# Mutational analysis of a minibinder against a HmuY family protein

The target was a HmuY family protein from Prevotellaceae.

Target sequence: MTGTIVLSFLSCDNIYDDPSEGDPSQHKKDNTYTNINATEYTNWVYLNLKNGSQKTLLYDNTADIPAEWHFALHRYDCKTNGGAALETSYADLEAFRRDAGNGTYARPSDASFKPDVADRIIVDMSGMMQGKVIYANTPKNKELGKWLDVNMSTMPPAYKPSEKVYLLLMKDKTIAAIRFTGFANPNKYNIKGYISFDYIYPVKFKD

Starting binder sequence: SIIKLIFIYFREFMRRMRRLYKRFRREMKKLSPKERKKLKKKFKRERKNIKNEFDDYAYLIFRARDEE

Predicted structure:
């Protein structure tokens, strides 16, 4: 609101340049994350879909990982907390909710969900001009990672959310439905590396 | 080679950065001190986006090598 901006104008730099301003905790509404800051190669952002919280940690900080989290983001890569994922053909969360609830879409078997696989992420790009980067070993969920279509045939590359609904099966066998909506922060001149999604958790399937 | 590919895209990155600086200089001349502050913030964000796109493209090149 522009009137509020007048009072905030004295701290305008903090609003626009402060790393915490992009923190989705201030933008969270029921079942939505907006502009999660995944711009840094050194970080995982851990997400708790029960309460809509997030926590950003260095890639090698395992001691501070929250007891409860459902999936995490490093750039556009994903990992789960002992879970598994499944891409659906749905592109609309409310259509999916309706069809799950009325039995048109039956709960998939646990075995149809794809678990994380051993992989690695790049955590330091400073050596890229010498053909060298630094990696860290990590599980990655490749099924959930399909959320972002990347086209390298253009300069610059094109990045587009698939707009499909993905299911995330948790350790406790509850299921979330997730639809990613963005890879850029429109409030920060469309800087890439900011991730937005809507979700339903838990999904209710017909008996 | 992977280094050759990175340098091809590095030239495009440099071209976009030169264009951004040229536009920024042109626009700065037309503004009051208050308006310049807002333009500087926009410039910093656009610069970061161009760098992020290059870093992400280099990342994609390294990923493609790793998946061979």
């Amino acid at each position: 609101m522009t009137g509020t901006i007048v009072l905030s104008f004295l701290s305008c730099d903090n609003i626009y340049d402060d790393p915490s301003e992009g923190d989705p905790s201030q933008h969270k509404k029921d079942n939505t994350y907006t502009n999660i800051n995944a711009t840094e190669y050194t970080n995982w952002v851990y997400l708790n879909l029960k309460n809509g919280s997030q926590k950003t940690l260095l890639y090698d900080n395992t001691a501070d990982i929250p007891a409860e989290w459902h999936f995490a983001l490093h750039r556009y890569d994903c990992k789960t907390n002992g879970g598994a994922a499944l891409e659906t053909s749905y592109a609309d969360l409310e259509a999916f909710r309706r069809d799950a609830g009325n039995g048109t879409y039956a709960r998939p078997s646990d075995a149809s969900f794809k678990p994380d696989v051993a992989d690695r992420i790049i955590v330091d790009m400073s050596g890229m001009m010498q053909g060298k980067v630094i990696y860290a070993n990590t599980p990655k969920n490749k099924e959930l990672g399909k959320w972002l279509d990347v086209n390298m045939s253009t300069m610059p590359p094109a990045y587009k959310p698939s707009e499909k609904v993905y299911l995330l099966l948790m350790k406790d066998k509850t299921i979330a439905a997730i639809r990613f909506t963005g890879f850029a922060n429109p409030n920060k001149y469309n800087i890439k590396g900011y991730i937005s999604f809507d979700y339903i958790y838990p999904v209710k399937f017909k008996d | 080679s992977i280094i050759k590919l990175i340098f091809i895209y590095f030239r495009e990155f440099m071209r976009r950065m030169r264009r951004l600086y040229k536009r920024f200089r042109r626009e700065m001349k037309k503004l009051s001190p208050k308006e310049r502050k807002k333009l500087k913030k926009k410039f910093k964000r656009e610069r970061k986006n161009i760098k992020n796109e290059f870093d992400d493209y280099a990342y994609l090149i390294f990923r493609a090598r790793d998946e061979e």

All structures and binding changes were computed rather than measured, and reflect a model's assessment of each variant's interface.

## 1. Mutant F10Y/Y57S

In the starting binder, F10 lay against target M129, while Y57 touched target M152 and P157 and hydrogen-bonded to the M152 backbone. The predicted effect of F10Y/Y57S was positive, and this mutant became the parent sequence. Y10 kept M129 and S57 kept only P157, but the binder shifted, bringing its F62 onto target M125. A smaller residue at 57 may have let the helix settle, although neither mutation was tested alone.

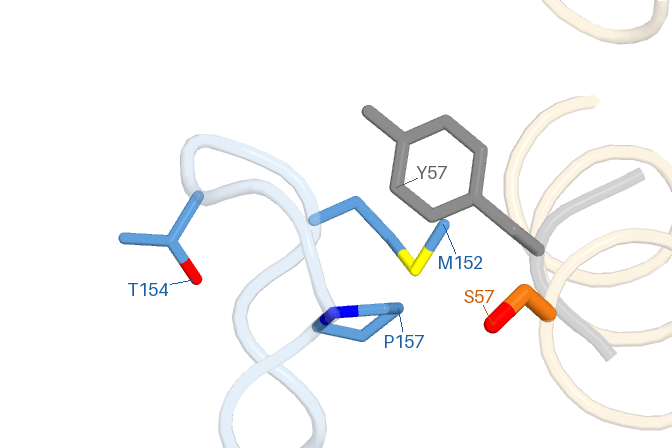
Y57S beside target M152, T154 and P157, with the old side chain gray, the new one orange and target residues blue. The close-ups each come from a single predicted structure, whose polar contacts are dashed; the text follows the consensus of the predictions, so the two can differ.

## 2. Mutant Y9H/N52D/Y59V/R63E

Binder Y9 contacted target T154, M155 and P157, and N52 met target I191 and K192. Y59 nestled among target Y41, R75, Y76, I122 and M125, and R63 formed a salt bridge with target D77. Predicted binding was far weaker after the four substitutions. In a shifted pose, V59 lost R75 and Y76, while E63 paired with target K140 but faced the like-charged D77. Lost packing and repulsion both plausibly contributed.

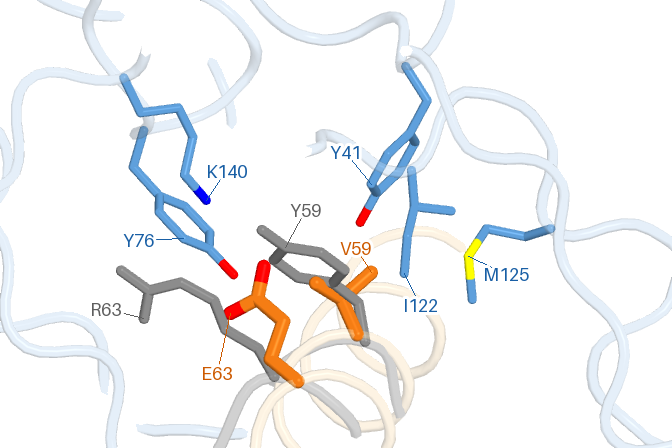
Y59V/R63E near target Y41, Y76, I122, M125 and K140, with the old binder superimposed on the new pose.

## 3. Mutant R18T/K44R/A58V/L60K

Binder R18 and K44 had no persistent partners, A58 grazed target M125 and M128, and L60 rested on target Y76, V150, M152, P157 and Y159. The combination was expected to reduce affinity. V58 engaged its neighboring methionines more fully, but K60 retained only V150 and M152. Placing a charge on this largely hydrophobic patch was one possible cost.

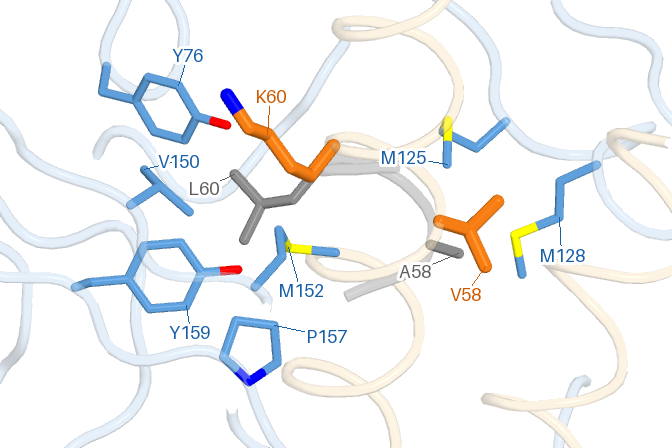
L60K/A58V with target Y76, M125, M128, V150, M152, P157 and Y159.

## 4. Mutant I6M/N52M/A64F/D66Q

Binder I6 touched target M129, N52 hydrogen-bonded to the target K192 backbone, A64 skimmed target M152, and D66 paired with target R120. Mutating all four had a negative predicted effect. The pose moved, and F64 reached target V150 and M152, but M52 lost the backbone bond and Q66 exchanged the salt bridge for hydrogen bonds. The added packing may not have repaid these losses.

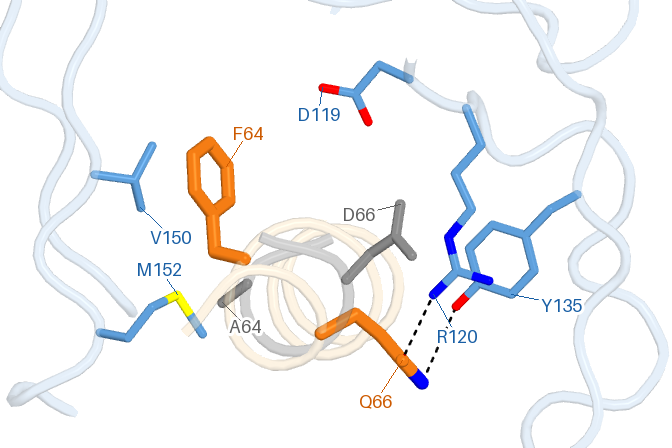
D66Q/A64F with target D119, R120, Y135, V150 and M152.

## 5. Mutant M17V/K44M/A58W/Y59E

Binder M17 and K44 lacked stable contacts, A58 lay near target M125 and M128, and Y59 occupied the site lined by target Y41 and Y76. This mutant was expected to reduce affinity sharply. It could not be placed reliably, leaving its contacts unknown. Exchanging an aromatic ring for a carboxylate at 59 was a likely cause, perhaps compounded by the bulk of W58.

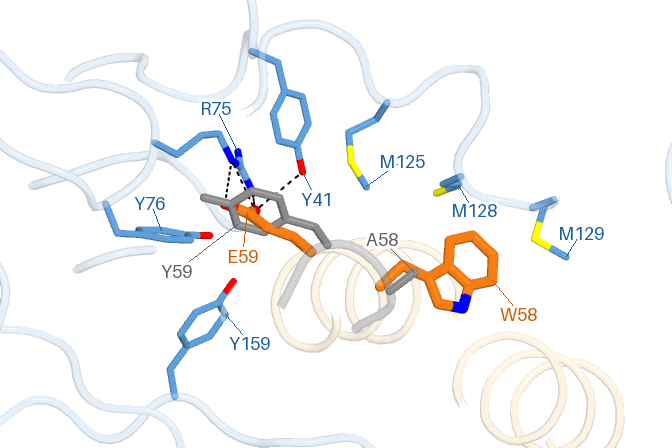
Y59E/A58W with target residues including Y41, R75, Y76, M125 and M128.

## 6. Mutant S57W

Binder S57 sat against target P157. With tryptophan there, predicted binding was weaker. W57 added target P156, but on the other helix binder I3 lost target Q130 and G131, and Y10 lost target M129. Together with the first mutant, this suggested that a large ring at 57 hindered the seating of the binder as a whole.

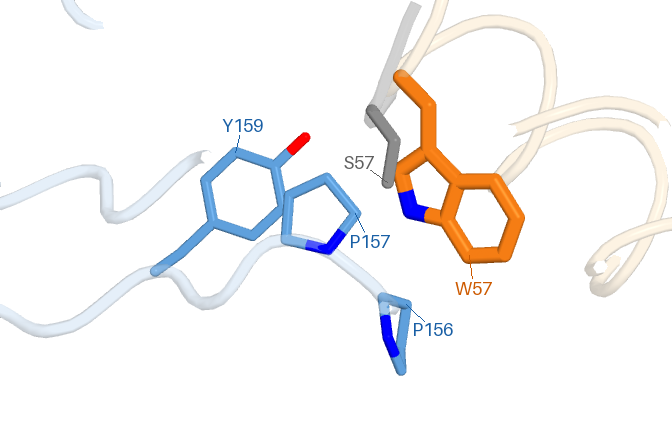
S57W beside target P156, P157 and Y159.

## 7. Mutant Y21F/N49L/N52Q/A58Y

Binder Y21 touched target F9, N49 and N52 hydrogen-bonded to the target backbone at Y189 and K192 respectively, and A58 brushed target M125 and M128. The predicted effect was strongly negative. Both backbone bonds and the contact from position 21 disappeared, while Y58 met target M128 and M129 in an altered pose. Lost polar anchoring or crowding at 58 could each have been responsible.

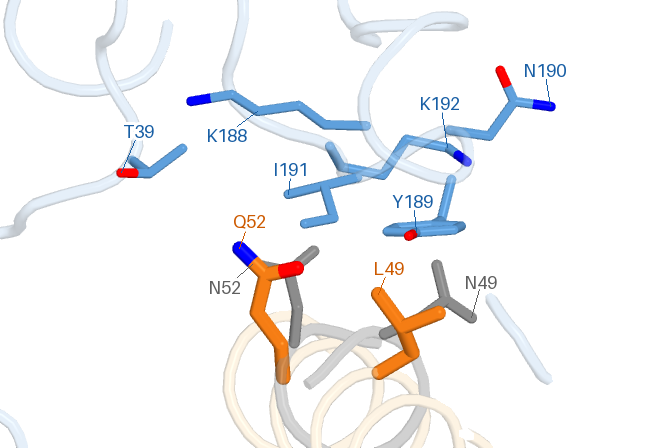
N52Q/N49L with target T39 and the segment from K188 to K192.

## 8. Mutant F54V

Binder F54 leaned on target M128. Its replacement by valine alone made predicted binding much weaker. V54 scarcely reached M128, and the binder moved, separating its I3 from target Q130 and G131 and its Y59 from target R75. Despite having few partners, the phenyl ring apparently helped set the orientation of both helices.

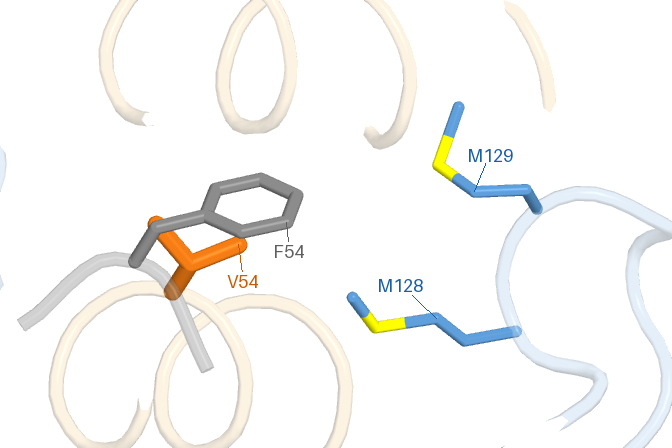
F54V beside target M128 and M129.

## 9. Mutant F24M/D66Y

Binder F24 made no lasting target contact, while D66 touched target Y135 and formed a salt bridge with target R120, close to the acidic D119. The pair of mutations was expected to reduce affinity. Y66 still touched R120 and Y135, with a hydrogen bond replacing the salt bridge. M24 remained off the interface, so the penalty could have arisen at 66 or within the binder's own fold.

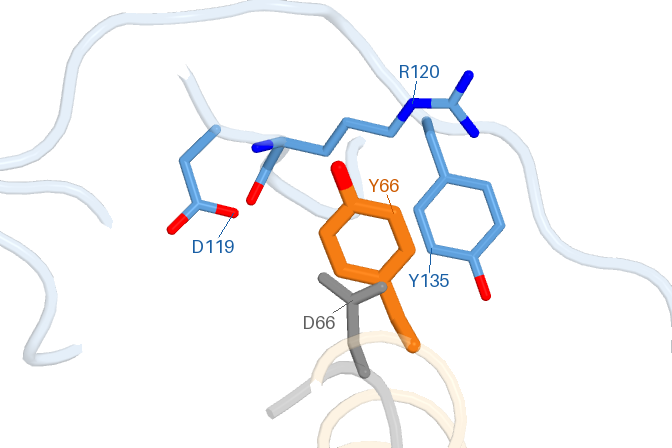
D66Y with target D119, R120 and Y135.

## 10. Mutant Y59P

Y59P removed the binder ring that contacted target Y41, R75, Y76, I122 and M125. A large negative effect was predicted, and no dependable binding arrangement emerged. Proline probably both emptied the aromatic site and disturbed the helix. Valine and glutamate at this position had also appeared in mutants with large predicted losses.

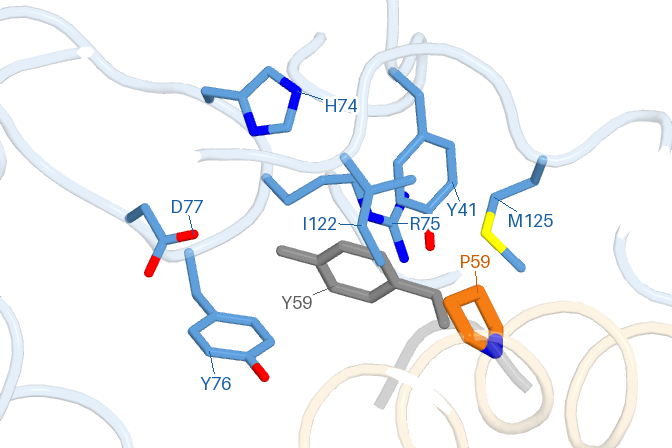
Y59P among target residues including Y41, R75, Y76, I122 and M125.

## 11. Mutant D56Q

Binder D56 formed a salt bridge with target R75 and hydrogen bonds with target Y76 and Y159. Glutamine left predicted binding essentially unchanged and was not adopted. Q56 hydrogen-bonded to R75 and Y76 and lay against Y159, suggesting that a longer polar side chain could compensate for the missing charge.

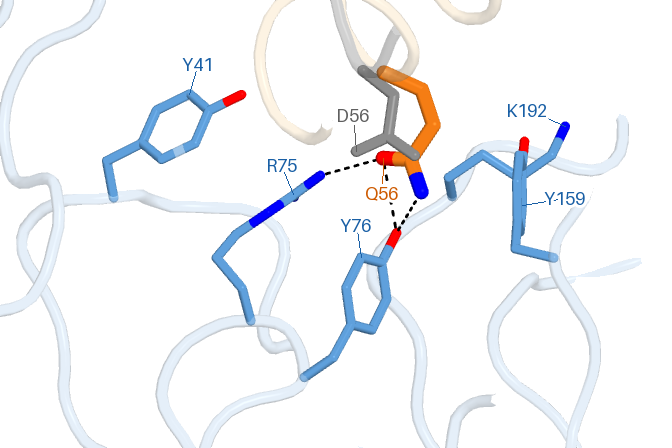
D56Q with target Y41, R75, Y76, Y159 and K192.

## 12. Mutant D56E

D56E lengthened the same binder residue, held by target R75, Y76 and Y159, while preserving its charge. It was expected to enhance affinity and entered the parent sequence. E56 kept the salt bridge and both hydrogen bonds, so the contacts alone did not explain the gain. Combining the reach of glutamine with a negative charge may have improved their geometry.

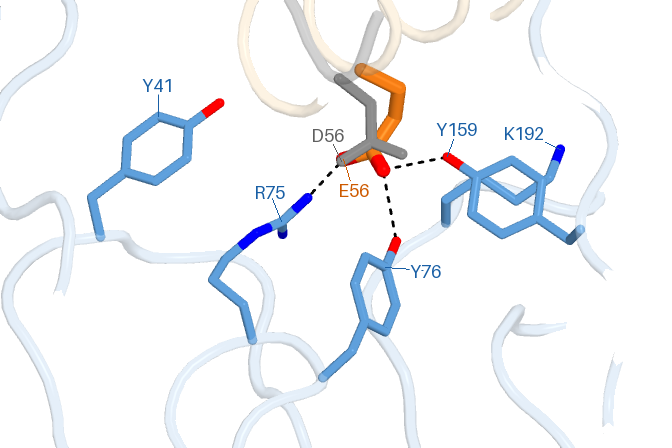
D56E with target Y41, R75, Y76, Y159 and K192.

## 13. Mutant I3L/K48A/K51T/D66A

Binder I3 touched target Q130 and G131, K48 touched target Y189 and I191, K51 touched target I15, and D66 lay by target R120 and D119. Predicted binding was stronger, and all four mutations were carried forward. L3 and T51 kept their partners, and A48 kept Y189. The backbones of binder A66 and F62 now hydrogen-bonded to target R120 and Y135, respectively. Relief of repulsion from D119 was an incomplete explanation, since the earlier Q66 and Y66 also removed the charge. Small size may have mattered, but no mutation was isolated.

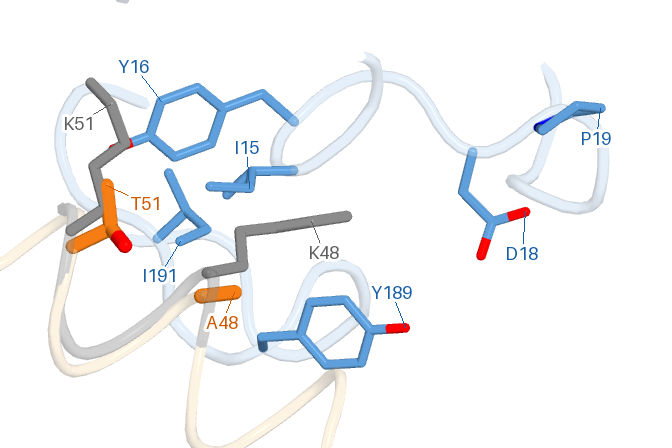
K48A/K51T with target I15, Y16, D18, P19, Y189 and I191.

## 14. Mutant S57A/I61A/F62Y/E67Q

Binder S57 met target P157, I61 met target M152, and F62 lay among target M125, M128, G131 and V133, whereas E67 had no regular partner. The predicted effect was neutral, and the parent sequence was retained. A57 kept P157, and Y62 preserved the ring's packing while bonding to the M128 backbone. Looser contact at 61 and the loss of backbone bonds to target R120 and Y135 may have offset any benefit.

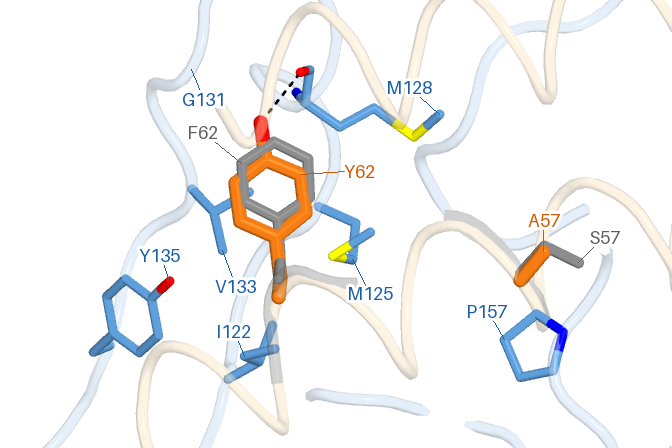
F62Y/S57A with target residues including M125, M128, V133, Y135 and P157.

## 15. Mutant L60Q

Binder L60 covered target V150, M152, P157 and Y159. Glutamine was expected to leave affinity about the same and was not kept. Q60 still touched M152 and P157 and hydrogen-bonded to target Y76 and Y159, while binder E56 lost its bond to Y76. New polar contacts apparently balanced the losses, indicating that a neutral polar residue could also suit this site.

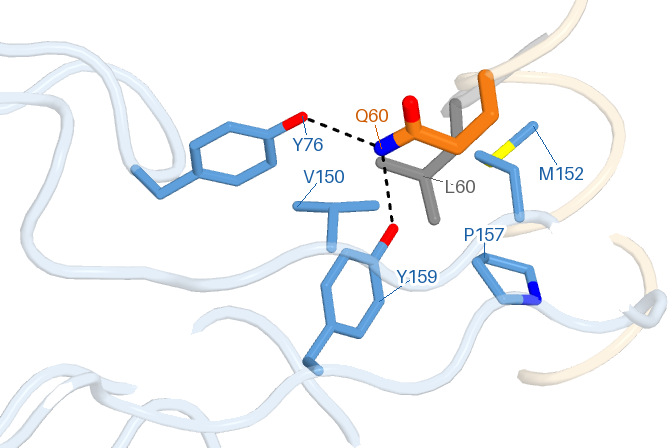
L60Q with target Y76, V150, M152, P157 and Y159.

## 16. Mutant F7K

Binder F7 had touched target M129 in the starting design but had no consistent contact in the parent sequence. Lysine made no appreciable difference to predicted binding and was not retained. K7 likewise stayed clear of the target, which probably explained the tolerance.

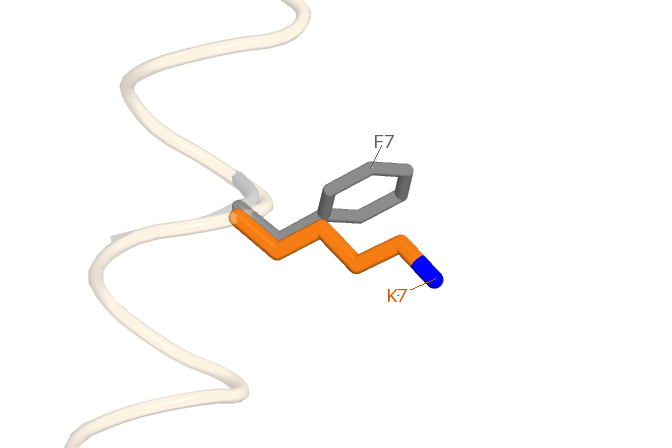
F7K, with no target residue near enough to be drawn.

## Final design and interface preferences

The best design carried I3L/F10Y/K48A/K51T/D56E/Y57S/D66A. Its interface was modelled with confidence, and its predicted binding was far stronger than that of the starting binder.

Final binder sequence: SILKLIFIYYREFMRRMRRLYKRFRREMKKLSPKERKKLKKKFKRERANITNEFDESAYLIFRARAEE

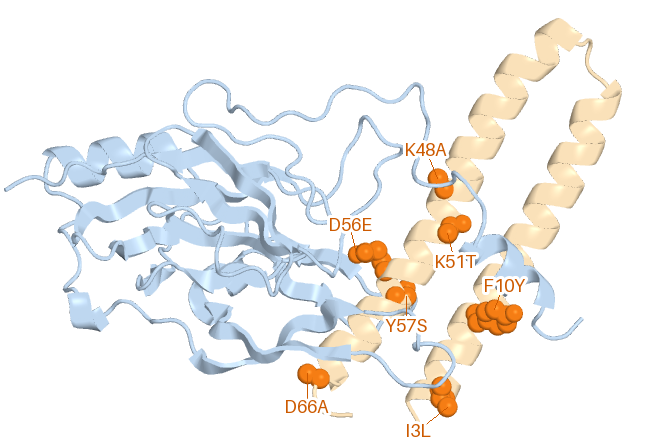
The final complex, with the target pale blue, the binder pale orange and side chains differing from the start as orange spheres.

The predictions favored an interface carried mainly by the binder's second helix, with aromatic residues at 54 against target M128, at 59 against target Y41, R75, Y76 and I122, and at 62 against target M125 and V133. They preferred glutamate at 56 for target R75, Y76 and Y159, a small residue at 57 beside target P157, and leucine or glutamine at 60. The first helix added packing through binder L3, I6 and Y10 on the target loop from M129 to G131, and through Y9 on target M155 and P157.

Evidence from combined mutations was less direct, but supported binder N52 for the target K192 backbone, R63 opposite target D77, and alanine at 58 and 66, while arguing against lysine at 60. The changes most clearly disfavored by the predictions were shrinking binder F54, replacing Y59 and placing a bulky ring at 57.